# Fitting a nanobody to photosystem reaction center subunit H

How does a binder grip a surface where short helices and glycine-containing loops mix charged side chains with hydrophobic ones? That was the problem posed by this site on photosystem reaction center subunit H from Sphingomonadaceae.

Target sequence: MSDTAAQTPTQLLVQSNISGTMKVESRDGDNVGSVHAFMVHKGTGRVTHAVLSLGGFLGMGKSFYPLPFSLLQFDAVRDLYVVTIDKRVLEGGPSWANNAPVFDQAYADRVASYYGSSSEDLVVG

Starting nanobody: QVQLVESGGGLVQTGGSLRLSCAASGRISSINRMGWFRQAPGKEREFVSSINRSDGDTFYANSVKGRFTISRDNAKNTVYLQMNSLKAEDTAVYYCAALRLRFEGGRLVGADFYWGQGTQVTVSS

Here is the predicted structure of the unmutated complex.
């Protein structure tokens, strides 16, 4: 057997560019943070996840939290997003500070697993 | 009701180690995750680590990755936090937390948190 054509799994998600600030609040109106990026499925064109930016002091210490897009609701009147879960649930989930992970199938599955069955519509791969 | 009892806190020098324990009792069958939060003076309570009670998947705050390890003993309804390479910034009251996620129609709609009384960890040079 001389076939050596092993292939790396196709990356199905692409990160959007965002210019400007996209504020995120809790249901109670408290500031949570902002949207850092959206993850878009290359085959369907759907936004699967938002990556939120939370925390930080004087521009330092921010952490990034991916969550299924279905946990955000857009408020067109106020031009902001409302996250529909407790901030402490978000803070306990997958995150990074300095080194963004590769957003591959395994990572997407881990995000989905943390948030339960609500992420089945957002499966990567 | 759910009762959470922490132990294992204390005074330790920089670079040292401590192991925290949290025993759960009461109506724990619906608890999905257990973990740790901490609160330093003048700061908000922040996430440290959690573990899924059924499959053992673990999550860590970025500030503790590589230094802290969460583990579980389901027979004793206990979780442990092994804290290595302790730094002054780790000084805080550490709270055990138990989390019940609520779903409606397969969608995450809420969360209930149960808290222990906390155990002091002090890291001195």
């Amino acid at each position: 057997m001389s076939d050596t054509a092993a292939q790396t799994p196709t990356q199905l998600l692409v990160q959007s560019n965002i210019s400007g600030t996209m504020k995120v609040e809790s249901r109670d109106g408290d500031n949570v943070g902002s949207v850092h990026a959206f993850m878009v499925h290359k085959g369907t064109g759907r936004v699967t996840h938002a990556v939120l930016s939370l925390g930080g002091f004087l521009g330092m210490g921010k952490s990034f939290y991916p969550l299924p897009f279905s946990l955000l609701q857009f408020d067109a009147v106020r031009d902001l997003y409302v996250v529909t879960i407790d901030k402490r649930v978000l803070e306990g989930g997958p995150s990074w500070a300095n080194n963004a992970p590769v957003f591959d199938q395994a990572y997407a599955d881990r995000v989905a697993s943390y948030y339960g069955s609500s992420s089945e519509d957002l499966v990567v791969g | 009701q759910v009762q959470l009892v922490e132990s294992g806190g204390g005074l330790v020098q920089t670079g040292g180690s401590l192991r925290l324990s949290c025993a759960a009792s009461g109506r724990i069958s619906s608890i999905n995750r257990m973990g740790w939060f901490r609160q330093a003076p003048g700061k908000e309570r922040e996430f440290v680590s959690s573990i899924n009670r059924s499959d053992g998947d673990t999550f860590y705050a970025n500030s503790v990755k590589g230094r802290f390890t969460i583990s579980r003993d389901n027979a004793k309804n206990t979780v442990y936090l092994q804290m290595n390479s302790l730094k002054a910034e780790d000084t805080a009251v550490y709270y055990c937390a138990a989390l019940r996620l609520r779903f409606e129609g397969g969608r995450l709609v809420g969360a209930d948190f149960y808290w222990g009384q906390g155990t002091q960890v002090t890291v001195s040079s």

Every structure and outcome here was computed, and none rests on a measurement of binding. A script chose the mutations, applying each round to the current lead, the best design so far. Numbering runs sequentially along each chain, without an antibody scheme. Residues belong to the nanobody unless labelled as the target's.

## Round 1: F59Y

F59, in CDR2, packed against target G93, P94, R110 and Y114. Tyrosine was predicted to bind worse. The model found no convincing pose, leaving the cost of the added hydroxyl in this setting unexplained.

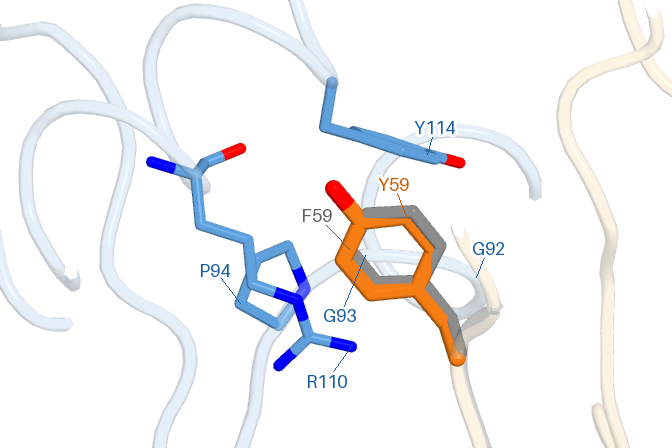
F59Y overlaid on the earlier pose near target P94 and R110, with the old side chain gray, the new one orange and target residues blue. Throughout, dashed lines are the polar contacts of just the one model drawn; the description keeps to bonds found in a majority of the models.

## Round 2: F103H

F103, in CDR3, rested on target G116. Histidine came out far ahead in the prediction and became the current lead.

H103 itself held no steady contact, but the nanobody shifted. L99 reached target V89 and the L108 backbone hydrogen-bonded to target S70, while framework N62 left target W96 and A97. The benefit probably came from this repositioning.

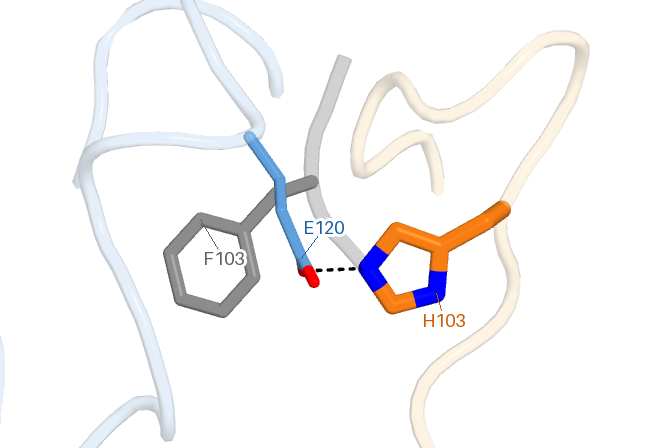
F103H and target E120, with the old binder overlaid on the new pose.

## Round 3: D57N

D57, in CDR2, hydrogen-bonded to target S113. Its neutral counterpart was far less likely to bind, by the model, and could not be placed reliably. Asparagine can also form hydrogen bonds, so that contact alone did not explain the drop.

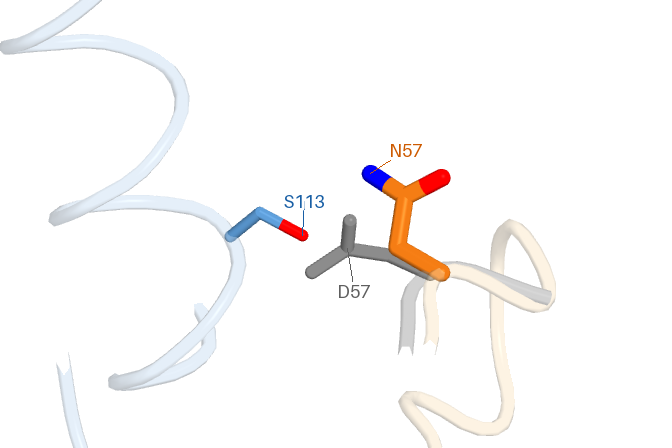
D57N overlaid on the earlier pose beside target S113.

## Round 4: R33N

R33, in CDR1, packed on target Y114 and hydrogen-bonded to its backbone. Asparagine was predicted to strengthen binding, and the current lead now carried F103H/R33N.

N33 kept the packing, while neighboring N32 gained hydrogen bonds to the backbone of target S113 and Y114. Framework R45 also lost its close, like-charge approach to target R88. The shorter side chain may have let CDR1 settle more comfortably.

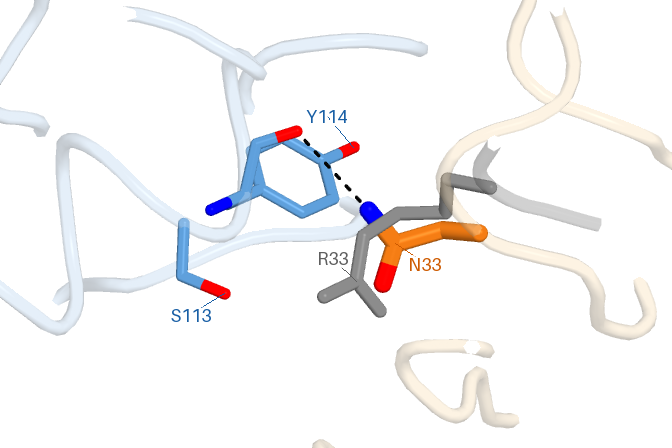
R33N beside target S113 and Y114.

## Round 5: N32G

N32 supplied those two new backbone hydrogen bonds. Glycine was computed to be strongly unfavorable, with no dependable pose. Removing the side chain may have cost both polar contacts and loop shape.

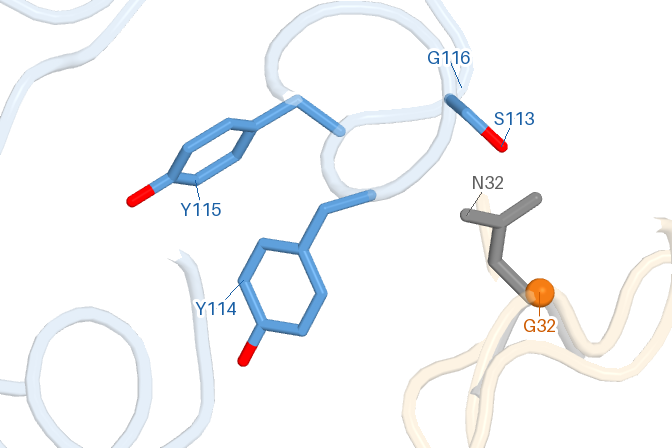
N32G overlaid on the earlier pose along target S113 to G116.

## Round 6: S50N

S50, in CDR2, hydrogen-bonded to the backbone of target G92. Asparagine left predicted binding about level, so the lead stayed. N50 made the same bond, and gains and losses elsewhere apparently cancelled.

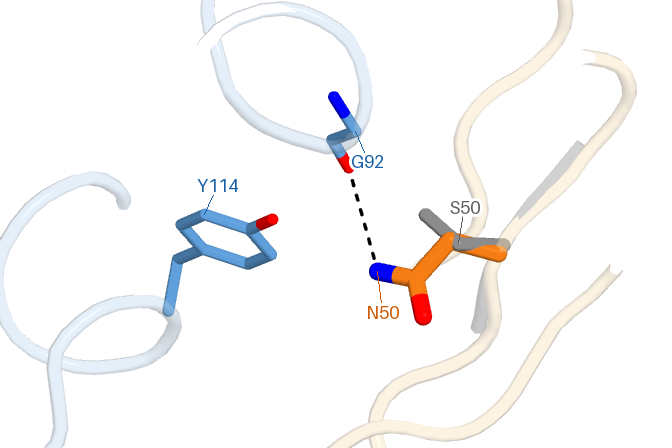
S50N with target G92 and Y114.

## Round 7: R107Q

R107, in CDR3, only grazed target S70. The prediction hardly moved with glutamine, which was not kept. Q107 remained just as peripheral. H103 gained bonds to the backbone of target Y115 and G116 as N32 lost its pair, suggesting that one grip could replace the other.

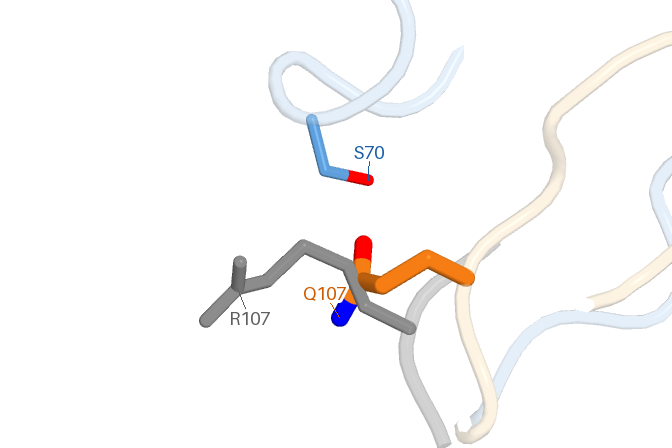
R107Q beside target S70.

## Round 8: N52S/D57L/L99Y/L108G

In CDR2, N52 hydrogen-bonded to target S113, and D57 now formed a salt bridge with target R110. In CDR3, L99 packed on target V89 and Y114, and L108 on target L71 and Y115. The combination fell far behind in the prediction.

The pose shifted, S52 scarcely reached target S113, and L57 traded the salt bridge for packing on that serine. Y99 still touched target V89, while G108 offered only backbone bonds. Lost packing and polar contacts plausibly both mattered, but no single mutation could be blamed.

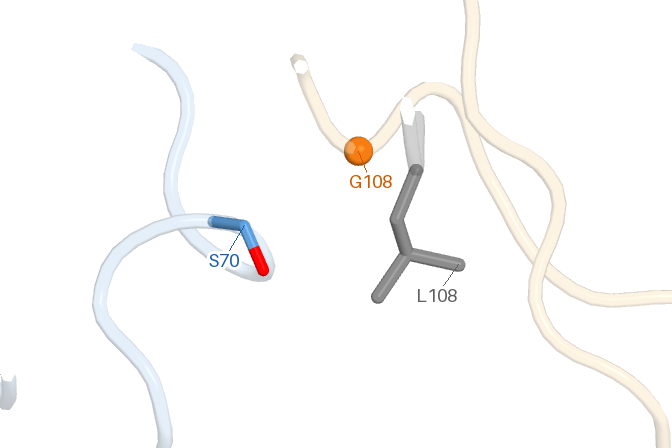
L108G and target S70, with the old binder overlaid on the new pose.

## Round 9: L108Y

Besides packing on target L71 and Y115, L108 bonded to target S70 through its backbone. Tyrosine was predicted to weaken binding sharply, and no trustworthy pose emerged. A rigid ring may fit poorly where leucine's branched chain sat.

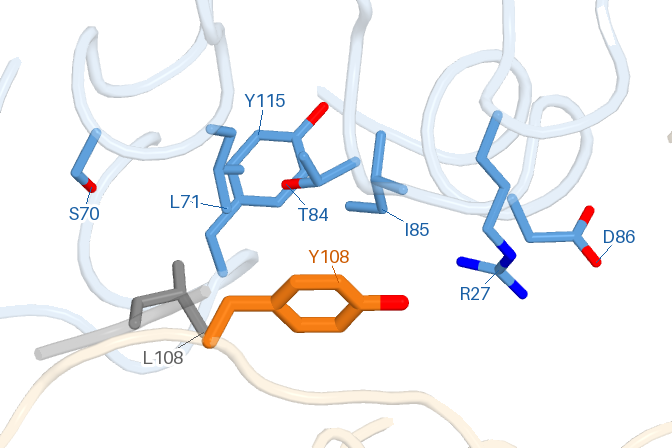
L108Y among target S70, L71, I85 and Y115.

## Round 10: N32T

The lead's N32 bonded to the backbone of target S113 and Y114. With threonine, the model judged binding much less likely. T32 made no lasting contact, the pose moved, and L108 lost its bond to target S70. As with glycine, asparagine's reach or its influence on loop shape seemed hard to replace.

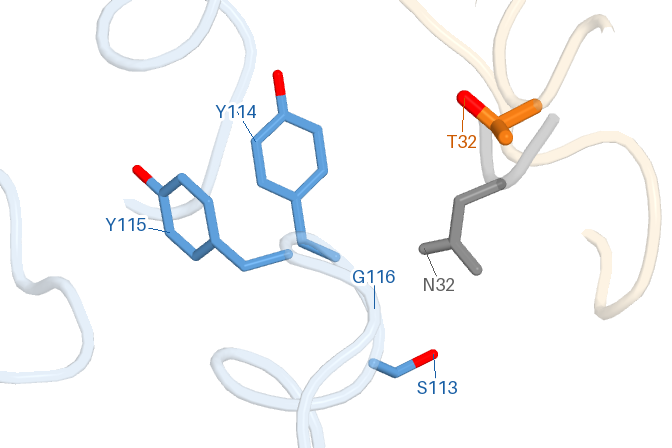
N32T along target S113 to G116.

## Round 11: R107Y

R107 had only its glancing contact with target S70. Tyrosine was predicted to bind far worse. Y107 found no stable partner, and N32 lost its bonds while H103 gained some. Glutamine had caused a similar exchange harmlessly, so the contacts did not account for this result.

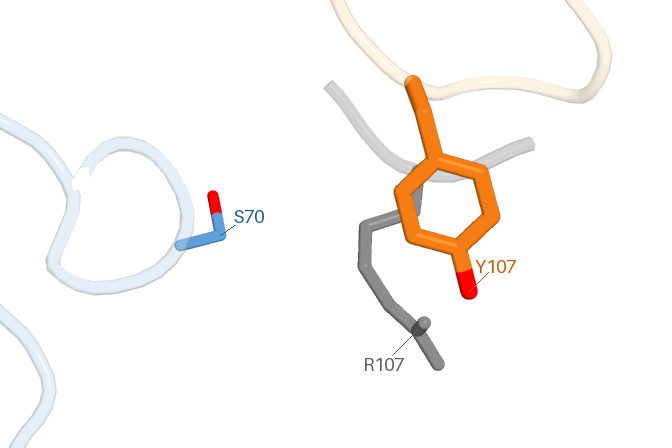
R107Y beside target S70.

## Round 12: L99M

L99 lay against target V89 and Y114. Methionine came out far behind in the prediction, without a reliable pose. Both residues are hydrophobic, so leucine's compact, branched shape may have been what mattered.

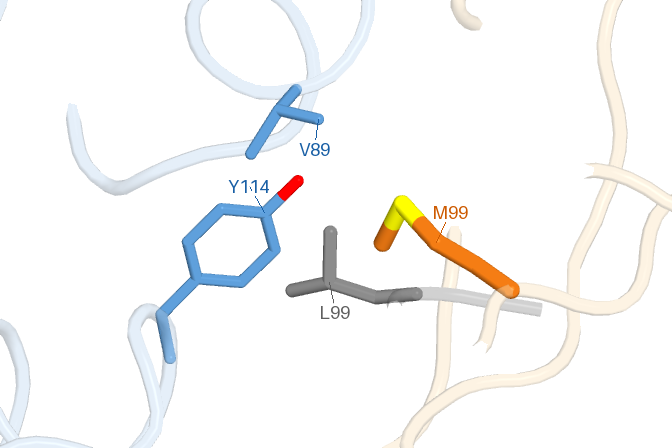
L99M with target V89 and Y114.

## Round 13: N33S/N52S/L108F/G110Y

N33 packed on target Y114, N52 bonded to target S113, and L108 packed on target L71 and Y115. G110, in CDR3, skimmed target L71, T84 and I85. The set was computed to be highly unfavorable and yielded no credible pose. Two new rings may have crowded CDR3, though the serines could equally have been responsible.

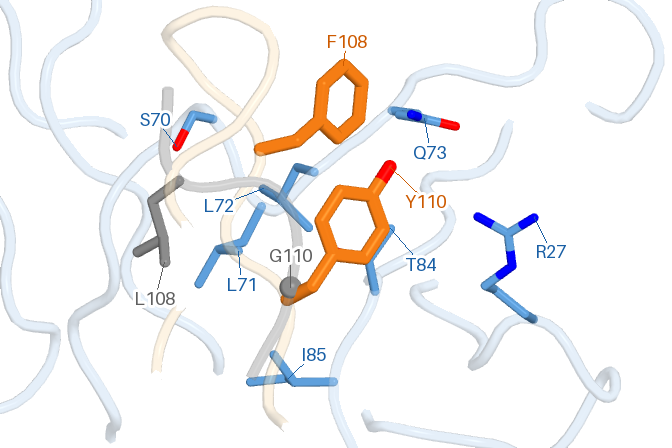
L108F/G110Y overlaid on the earlier pose near target L71, T84 and I85.

## Round 14: A111G

A111, in CDR3, lightly touched target T84, I85, D86 and V89. Glycine was predicted to bind worse. It no longer reached target V89, N32 lost its bonds, and L99 left target Y114. Even a methyl group may have helped seat the loop.

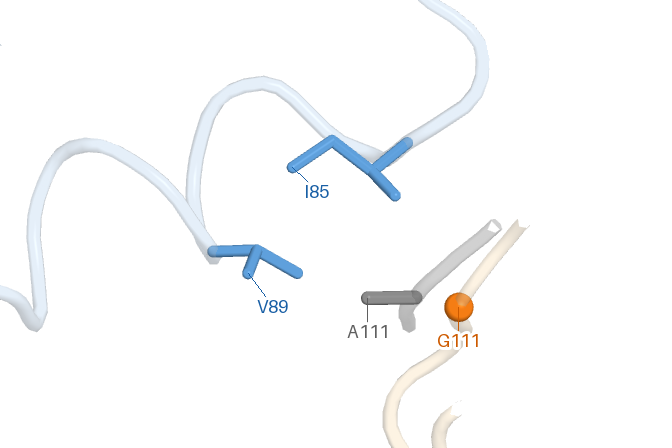
A111G beside target I85 and V89.

## Round 15: D57S/F59L/L101A/F113L

D57 paired with target R110, and F59 covered target G93, P94, R110 and Y114. In CDR3, L101 packed on target Y115 and G116, and F113 on target R88 and V89. Predicted binding was essentially unchanged, and the lead stood.

The salt bridge vanished, L59 kept only target G93, and A101 only target G116, while L113 preserved both contacts. New contacts from H103 and L108 may have compensated. The charge at position 57 was evidently dispensable in this combination.

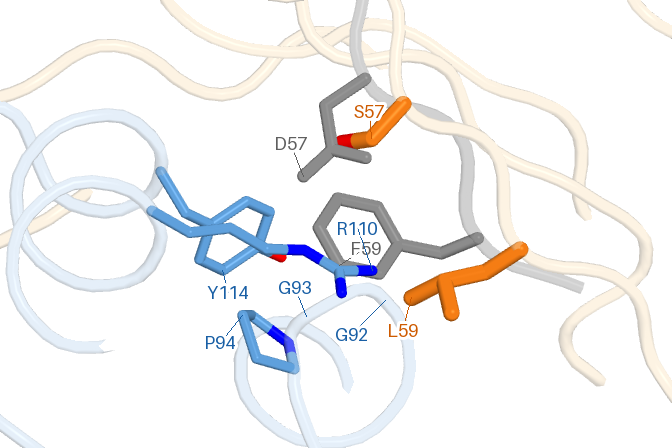
F59L/D57S with target G92, G93, P94, R110 and Y114.

## Round 16: S50N/D57I/F59Y/A111Y

S50 bonded to the backbone of target G92, D57 paired with target R110, F59 lay over target G93 and P94, and A111 brushed the target's T84 to V89 stretch. Together, the mutations were predicted to bind better, and all four were kept.

Y111 packed on target I85, D86 and V89 and hydrogen-bonded to that aspartate. I57 packed on target R110, N50 and Y59 added packing on target G92, and H103 took over backbone bonding as N32 let go. Broader coverage probably helped, but no mutation could be credited individually. On their own, S50N had been neutral and F59Y unfavorable in an earlier design, a reminder that context matters.

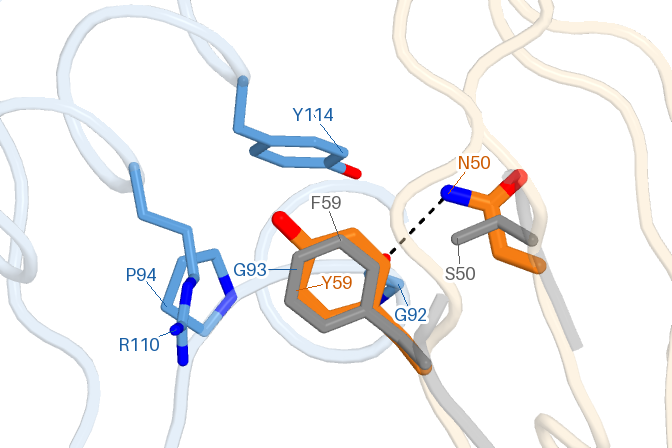
F59Y/S50N with target G92, G93, P94, R110 and Y114.

## What this target wants

The best design carried R33N/S50N/D57I/F59Y/F103H/A111Y. It was predicted to bind far better than the start, with a confidently modelled interface.

Final nanobody: QVQLVESGGGLVQTGGSLRLSCAASGRISSINNMGWFRQAPGKEREFVSNINRSDGITYYANSVKGRFTISRDNAKNTVYLQMNSLKAEDTAVYYCAALRLRHEGGRLVGYDFYWGQGTQVTVSS

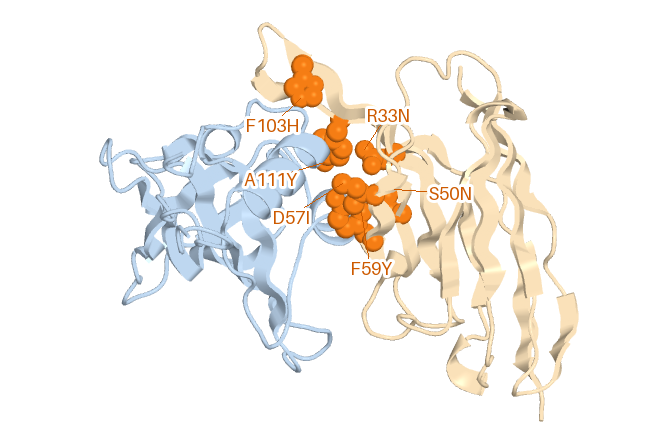
The final complex, with the target pale blue, the binder pale orange and the changed side chains as orange spheres.

The predictions favor hydrophobic cover over target I85, R88 and V89, supplied by L99, L108, Y111, F113 and framework F37. Position 111 accommodated a large side chain that could also bond to target D86. Over target E91 to P94 and R110, they favor packing from F47, I57 and Y59, with a small polar residue at 50 bonding to the backbone of target G92. A salt bridge was optional.

Along target S113 to G116, the predictions favor polar partners for exposed backbone, ultimately H103, with D55 bonding to target S113 and with N33 and L101 packing on the target's two tyrosines. Histidine at 103 and asparagine at 33 were the only gains traced to single mutations.

They argue against glycine or threonine at 32, asparagine at 57, replacing leucine at 99 or 108, tyrosine at 107 and glycine at 111.